# A nanobody against a phage tail assembly protein

The binder covers a largely hydrophobic surface on a phage tail assembly protein from Enterobacteriaceae. On one side, two strands joined by a short turn present tyrosine, methionine and isoleucine. On the other, a helix carries a tryptophan and runs into a nonpolar stretch near the end of the chain.

Target sequence: MESENTIILKKPITAHGEELKELTFREPTGKDIRKNGWPYTMSAGGNIILSGPVIAAYIQDLAGVNPAAVDSMHPTDVNTVGWKIAGFFLVD

Starting nanobody (VHH) sequence: QVQLVESGGGLVQAGGSLRLSCAASGRTSSIIKMGWFRQAPGKERDIVAAILVKSGETYYADSVKGRFTISRDNAKNTVYLQMNSLKPEDTAVYYCNADRLSEDTFPPIDSWGQGTQVTVSS

All structures and outcomes here are computed predictions, and none has been tested experimentally. Numbering is sequential along each chain and follows no antibody scheme. Residues belong to the binder unless marked as the target's.

At the start, CDR1 and CDR2 cover the target's strands and chain end, while CDR3 gathers around target Trp83. Each trial makes substitutions in the best design so far, called the reference, and is compared with it.

## CDR3 and its neighboring loops

In trial 1, with Ile32Ser and Leu101Thr, predicted affinity falls sharply. In the reference, Ile32 in CDR1 rests against target Ile48, Leu90 and Val91, and Leu101 in CDR3 lies on target Trp83. The variant cannot be placed reliably on the target. Both new side chains are smaller and polar, which probably suits these greasy partners poorly.

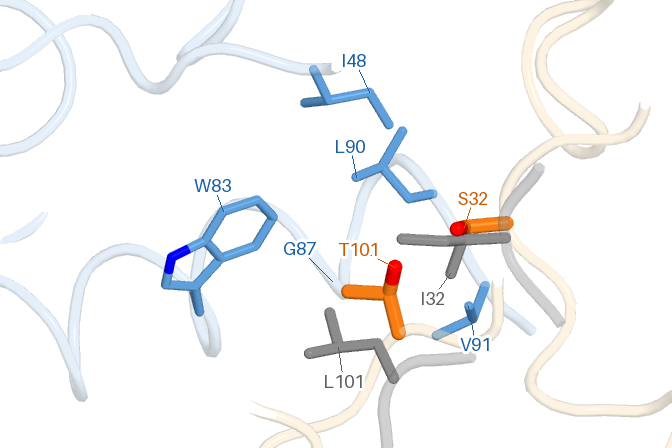
Ile32Ser and Leu101Thr near target Ile48, Trp83, Leu90 and Val91, with old side chains in gray, new ones in orange and target residues in blue. These views use one predicted model apiece and draw its polar contacts as dashes; the discussion ignores those that don't recur across predictions.

In trial 2, as a result of Asp99Val and Asp104Glu, predicted affinity is gained. Neither CDR3 position touches the target consistently, before or after. Elsewhere, Glu103 forms a salt bridge with target Lys84, and Glu57 eases off target Met42. The benefit may be indirect, through the way the loop sits. Both substitutions enter the reference.

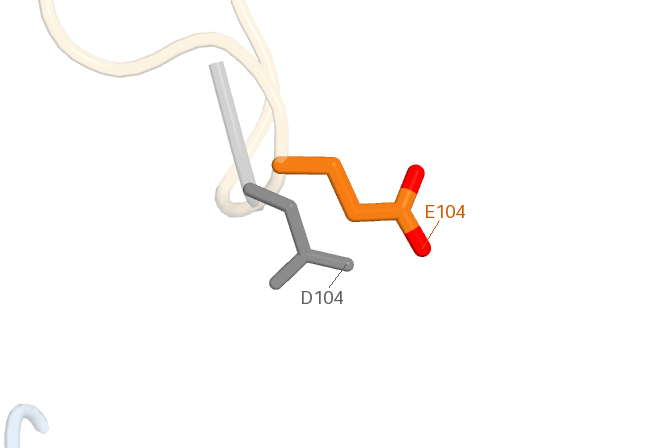
Asp104Glu, with no target residue near enough to be drawn.

Trial 3, combining Tyr59Glu, Leu101Ile and Phe106Gln, seems to hurt modelled binding. Tyr59 in CDR2 lies along target Ala44, Gly45 and Gly46 and hydrogen-bonds to the alanine's backbone, whereas glutamate merely touches that alanine. Ile101 still meets target Trp83. Phe106 covers target Ile7, Thr80, Trp83 and Lys84, but glutamine only grazes the tryptophan. The Glu103 salt bridge also goes. Trading broad rings for polar chains plausibly costs packing.

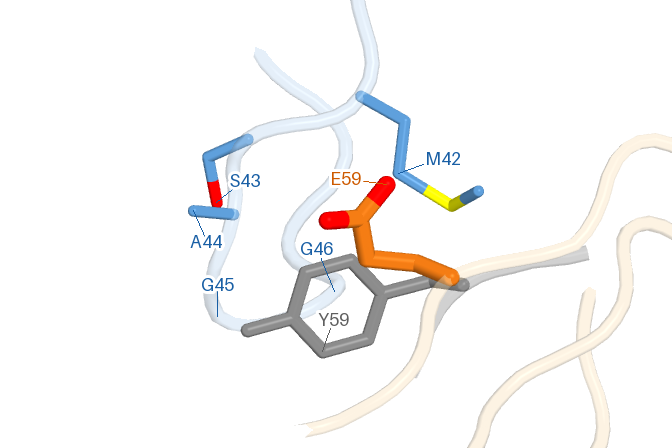
Tyr59Glu beside the target segment from Met42 to Gly46.

In trial 4, taken as a pair, Leu52Tyr and Leu101Trp appear to strongly disfavor predicted binding. Leu52 in CDR2 normally nestles among target Tyr40, Met42 and Ile48, with Leu101 against target Trp83. No dependable bound arrangement emerges for the variant, so crowding by the larger rings is only a possible explanation.

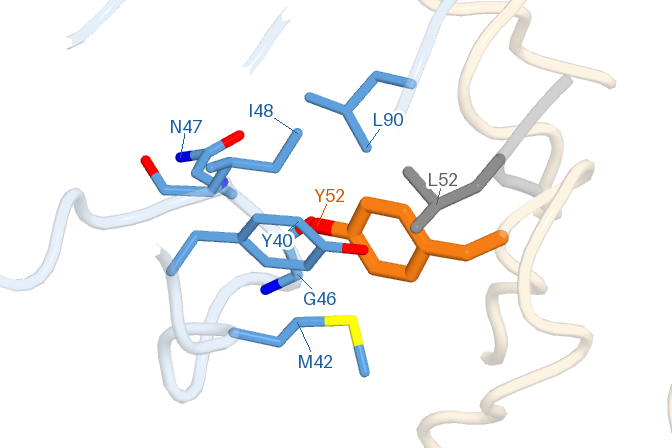
Leu52Tyr among target Tyr40, Met42, Ile48 and Leu90.

Relative to the reference, Ile32Asn and Phe106Ile in trial 5 make the computed interaction much weaker. Asparagine brings an amide to the position facing target Ile48, Leu90 and Val91, while isoleucine replaces the ring lying along the target helix. The variant's placement is uncertain, and either change could be responsible.

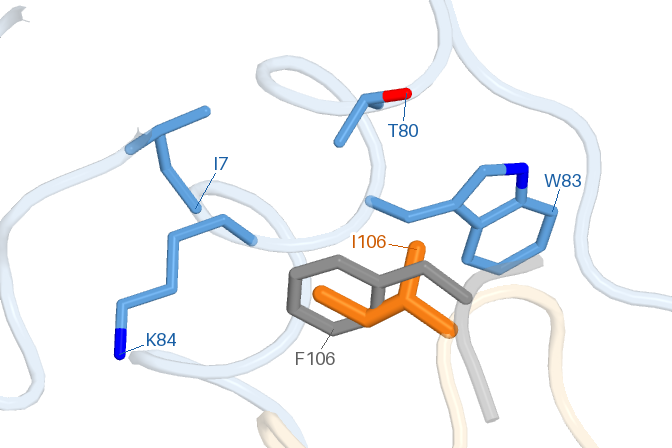
Phe106Ile with target Ile7, Thr80, Trp83 and Lys84.

## The target strands

The Leu52Ile and Glu57Ile variant of trial 6 is predicted to bind far worse. Ile52 keeps target Met42 but loses target Tyr40 and Ile48. Glu57 only brushes that methionine, and Ile57 finds no lasting partner. Isoleucine is as large as leucine but branches nearer the backbone, which suggests that shape matters at position 52 as well as hydrophobicity.

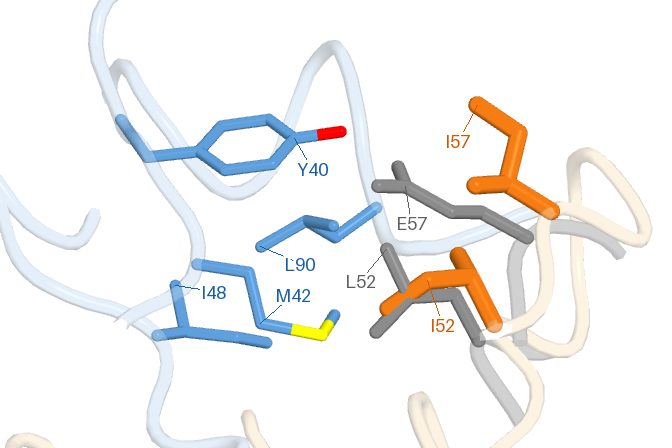
Leu52Ile and Glu57Ile near target Tyr40, Met42, Ile48 and Leu90.

In trial 7, with Ile32Tyr and Lys33Phe, expected affinity drops steeply. Lys33 in the reference leans on target Ile48 and hydrogen-bonds to the backbone of target Gly46. In the variant, Tyr32 makes that bond and reaches target Met42 while leaving target Val91, and Phe33 lies over target Gly45 and Gly46. The binder shifts, perhaps to accommodate the rings, and Leu52 loses target Ile48. New contacts, including a salt bridge from Lys54 to target Asp92, evidently do not compensate.

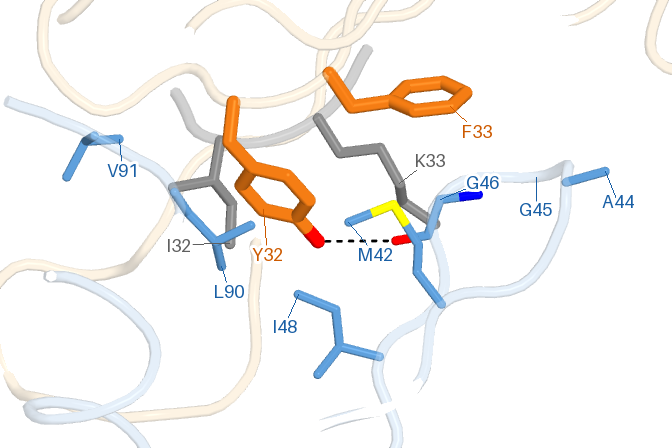
Ile32Tyr and Lys33Phe with target Met42, Gly45, Gly46, Ile48, Leu90 and Val91.

## The target helix and chain end

Ser30Arg and Pro107Leu in trial 8 result in a gain in predicted affinity. Ser30 in CDR1 has no stable partner, but the longer arginine reaches target Val91. Leu107 sits on target Trp83, as the proline does. Wider coverage of nonpolar surface may explain the gain, which comes despite the loss of the Glu103 salt bridge. Both substitutions are carried forward.

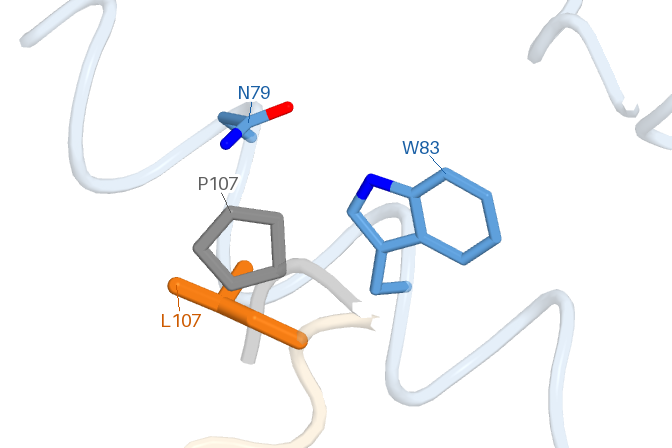
Pro107Leu beside target Asn79 and Trp83.

Trial 9, combining Ile32Val, Leu101Gly and Phe106Ile, seems to hurt modelled binding badly. In the reference, Leu101 touches target Trp83 and Val91, Phe106 touches target Ile7, Trp83 and Lys84, and Ile32 holds its hydrophobic cluster. All three side chains shrink, and no convincing complex forms. Lost packing is a likely cause, and glycine may also loosen CDR3.

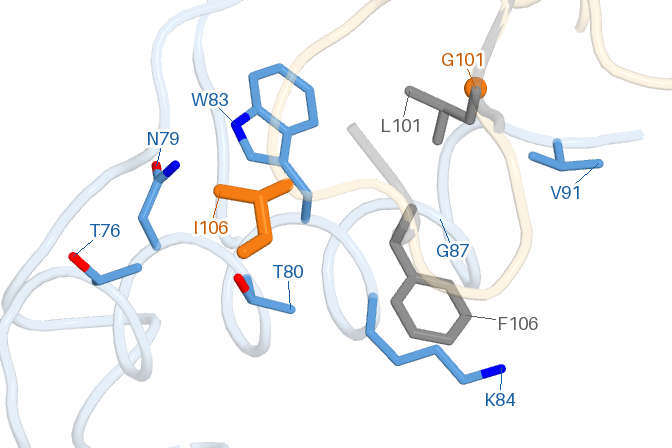
Phe106Ile and Leu101Gly, with the variant laid onto the reference pose, near target Thr80, Trp83, Lys84 and Val91.

## The target turn and the helix face

In trial 10, taken together, Tyr59Val, Glu103Pro and Phe106His appear to favor predicted binding. Val59 gives up tyrosine's hold on the turn and meets target Met42 instead. His106 keeps target Ile7 and trades target Trp83 and Lys84 for target Thr80. Position 103 has no regular contact in either form, though proline may stiffen the loop. Lys33 also settles against target Gly46, and Leu52 reaches target Leu90. No one substitution can be credited, and all three join the reference.

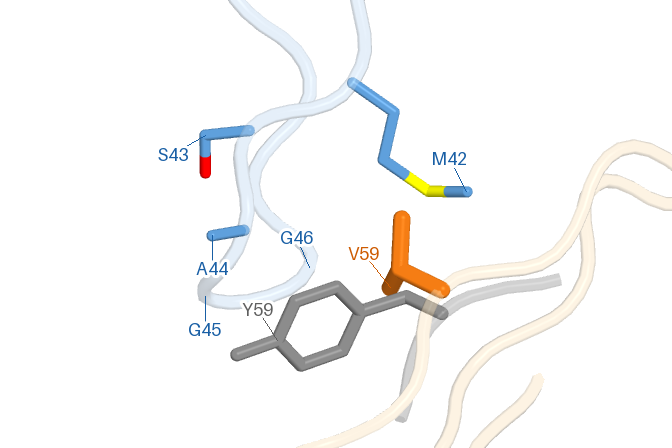
Tyr59Val beside the target segment from Met42 to Gly46.

Relative to this reference, Ala50Ile, Leu101Arg and Leu107Phe in trial 11 make the computed interaction much weaker. Ile50 in CDR2 presses on target Met42, which alanine only skims, and Phe107 adds target Asn79 while keeping target Trp83. Arg101 leaves the tryptophan for target Gly87 and Val91 and lies near target Lys84. Repulsion between these positive charges, along with the lost leucine contact, may outweigh the added packing.

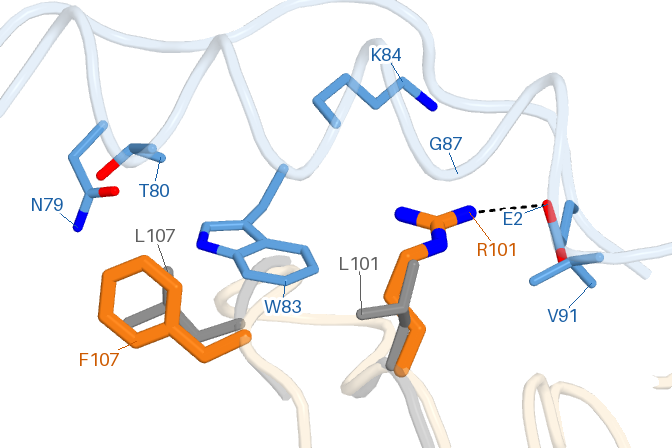
Leu101Arg and Leu107Phe near target Asn79, Trp83, Lys84, Gly87 and Val91.

The Ile32Val, Val59Tyr and Ser102Asp variant of trial 12 is predicted to bind about as well as the reference. Val32 retains target Leu90 and Val91 but falls short of target Ile48. Tyr59 keeps target Met42, spreads over the turn and hydrogen-bonds to the backbone of target Gly45. Position 102 in CDR3 has no steady partner either way. Gains and losses may cancel, and the reference stays.

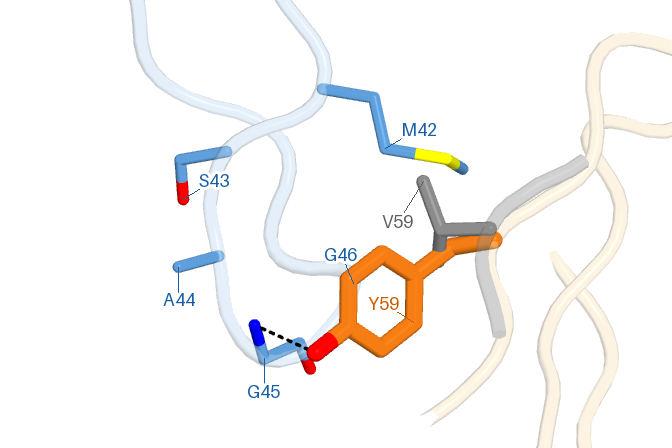
Val59Tyr with target Met42, Ser43, Ala44, Gly45 and Gly46.

In trial 13, with Ile32Met, Leu101Arg and Thr105Tyr, predicted affinity falls. Met32 exchanges target Ile48 for target Trp83, and Tyr105 in CDR3 hardly reaches target Thr80, much like threonine. Arg101 again leaves the tryptophan and sits close to target Lys84. The recurrence supports a charge penalty without isolating it.

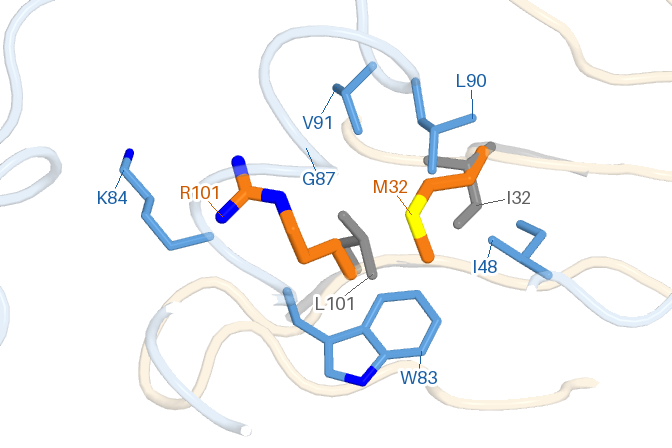
Ile32Met and Leu101Arg near target Ile48, Trp83, Lys84, Leu90 and Val91.

In trial 14, as a result of Lys33Tyr and His106Asn, expected affinity is lost. Tyr33 preserves lysine's contacts, including the backbone hydrogen bond to target Gly46, and adds target Met42, which Glu57 releases. Asn106 leaves target Ile7 and Thr80 for target Lys84. The missing ring at 106 is a plausible cause, although bulk at 33 could contribute.

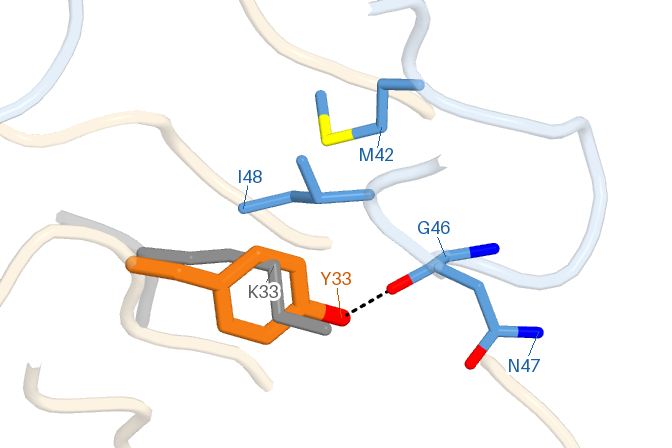
Lys33Tyr beside target Met42, Gly46, Asn47 and Ile48.

## Around target Met42

Trial 15, combining Ile32Ala, Ala50Pro and Val59Met, seems neutral for modelled binding. Ala32 only just reaches the hydrophobic cluster that isoleucine holds. Meanwhile, Pro50 makes firmer contact with target Met42 and Gly46, Met59 extends from target Met42 to target Ser43 and Ala44, and Lys54 forms a salt bridge with target Asp92. These additions may offset the smaller residue at 32. The reference is unchanged.

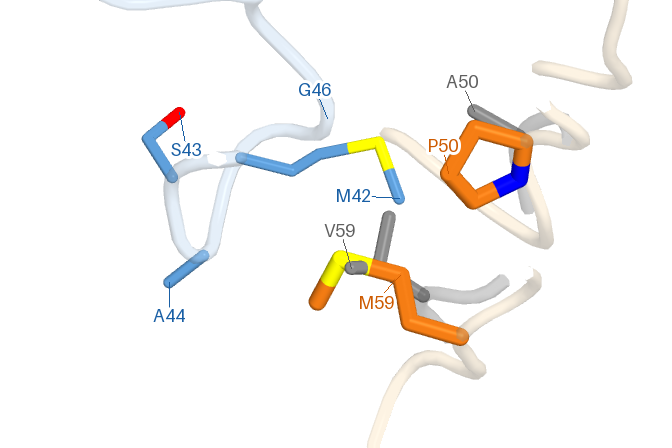
Val59Met and Ala50Pro with target Met42, Ser43, Ala44 and Gly46.

In trial 16, taken as a pair, Val59Leu and Pro108Ala appear to disfavor predicted binding. Leu59 keeps target Met42 and adds target Ala44. Ala108 in CDR3 still touches target Trp83, but neighboring Leu107 no longer does, and Lys33 loses its packing against target Gly46. Proline's rigid backbone may help hold CDR3 against the tryptophan.

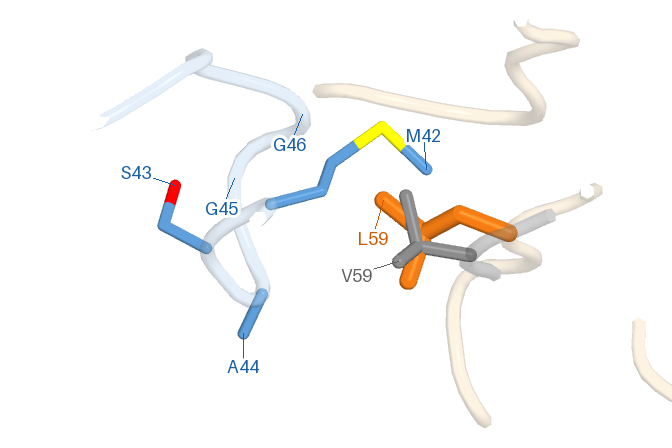
Val59Leu beside the target segment from Met42 to Gly46.

Relative to the reference, Leu52Asn, Thr58Leu and Leu107Val in trial 17 make the computed interaction weaker. Asn52 hydrogen-bonds to target Tyr40 but gives up leucine's packing against target Tyr40, Met42, Ile48 and Leu90. Leu58 in CDR2 loses threonine's faint contact with the methionine, while Val107 stays on target Trp83. The hydrogen bond is probably a poor exchange for so much nonpolar contact.

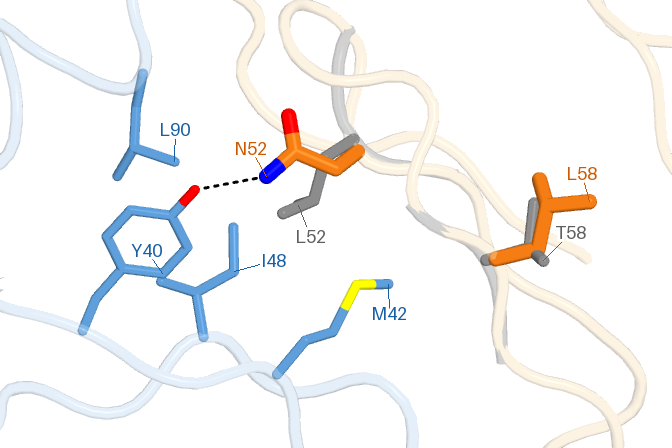
Leu52Asn and Thr58Leu near target Tyr40, Met42, Ile48 and Leu90.

## The whole interface

The best design is the one from trial 10, and it is predicted to bind far better than the start, with a confidently modelled interface. It carries Ser30Arg, Tyr59Val, Asp99Val, Glu103Pro, Asp104Glu, Phe106His and Pro107Leu.

Final sequence: QVQLVESGGGLVQAGGSLRLSCAASGRTSRIIKMGWFRQAPGKERDIVAAILVKSGETVYADSVKGRFTISRDNAKNTVYLQMNSLKPEDTAVYYCNAVRLSPETHLPIDSWGQGTQVTVSS

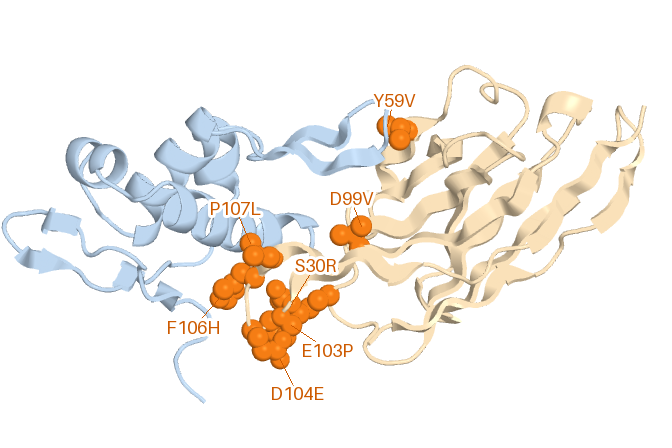
The final complex, with the target in pale blue, the binder in pale orange and side chains that differ from the start as orange spheres.

The predictions favor medium-sized hydrophobic side chains at the center of the interface, although every trial changes several residues, so preferences at single positions are inferences. Leu52 spans target Tyr40, Met42, Ile48 and Leu90, and Leu101 joins Leu107 and Pro108 on target Trp83. Every variant that replaces Leu52 or Leu101 fares worse. Ile32 links target Ile48 to target Leu90 and Val91, with valine or alanine tolerated in some combinations.

Around this core, the favored design keeps Lys33 and Lys54 hydrogen-bonded to the backbones of target Gly46 and Phe88, respectively, and has Arg30 reaching target Val91. Position 106 does best with a ring, either histidine or phenylalanine. Position 59 is more permissive, with valine, tyrosine and methionine all present in designs of similar predicted strength.

The predictions disfavor polar residues or large aromatic rings at 32, 52 and 101, a positive charge at 101 beside target Lys84, and removal of the proline at 108. Added contacts seem to be worth little when they displace the hydrophobic core.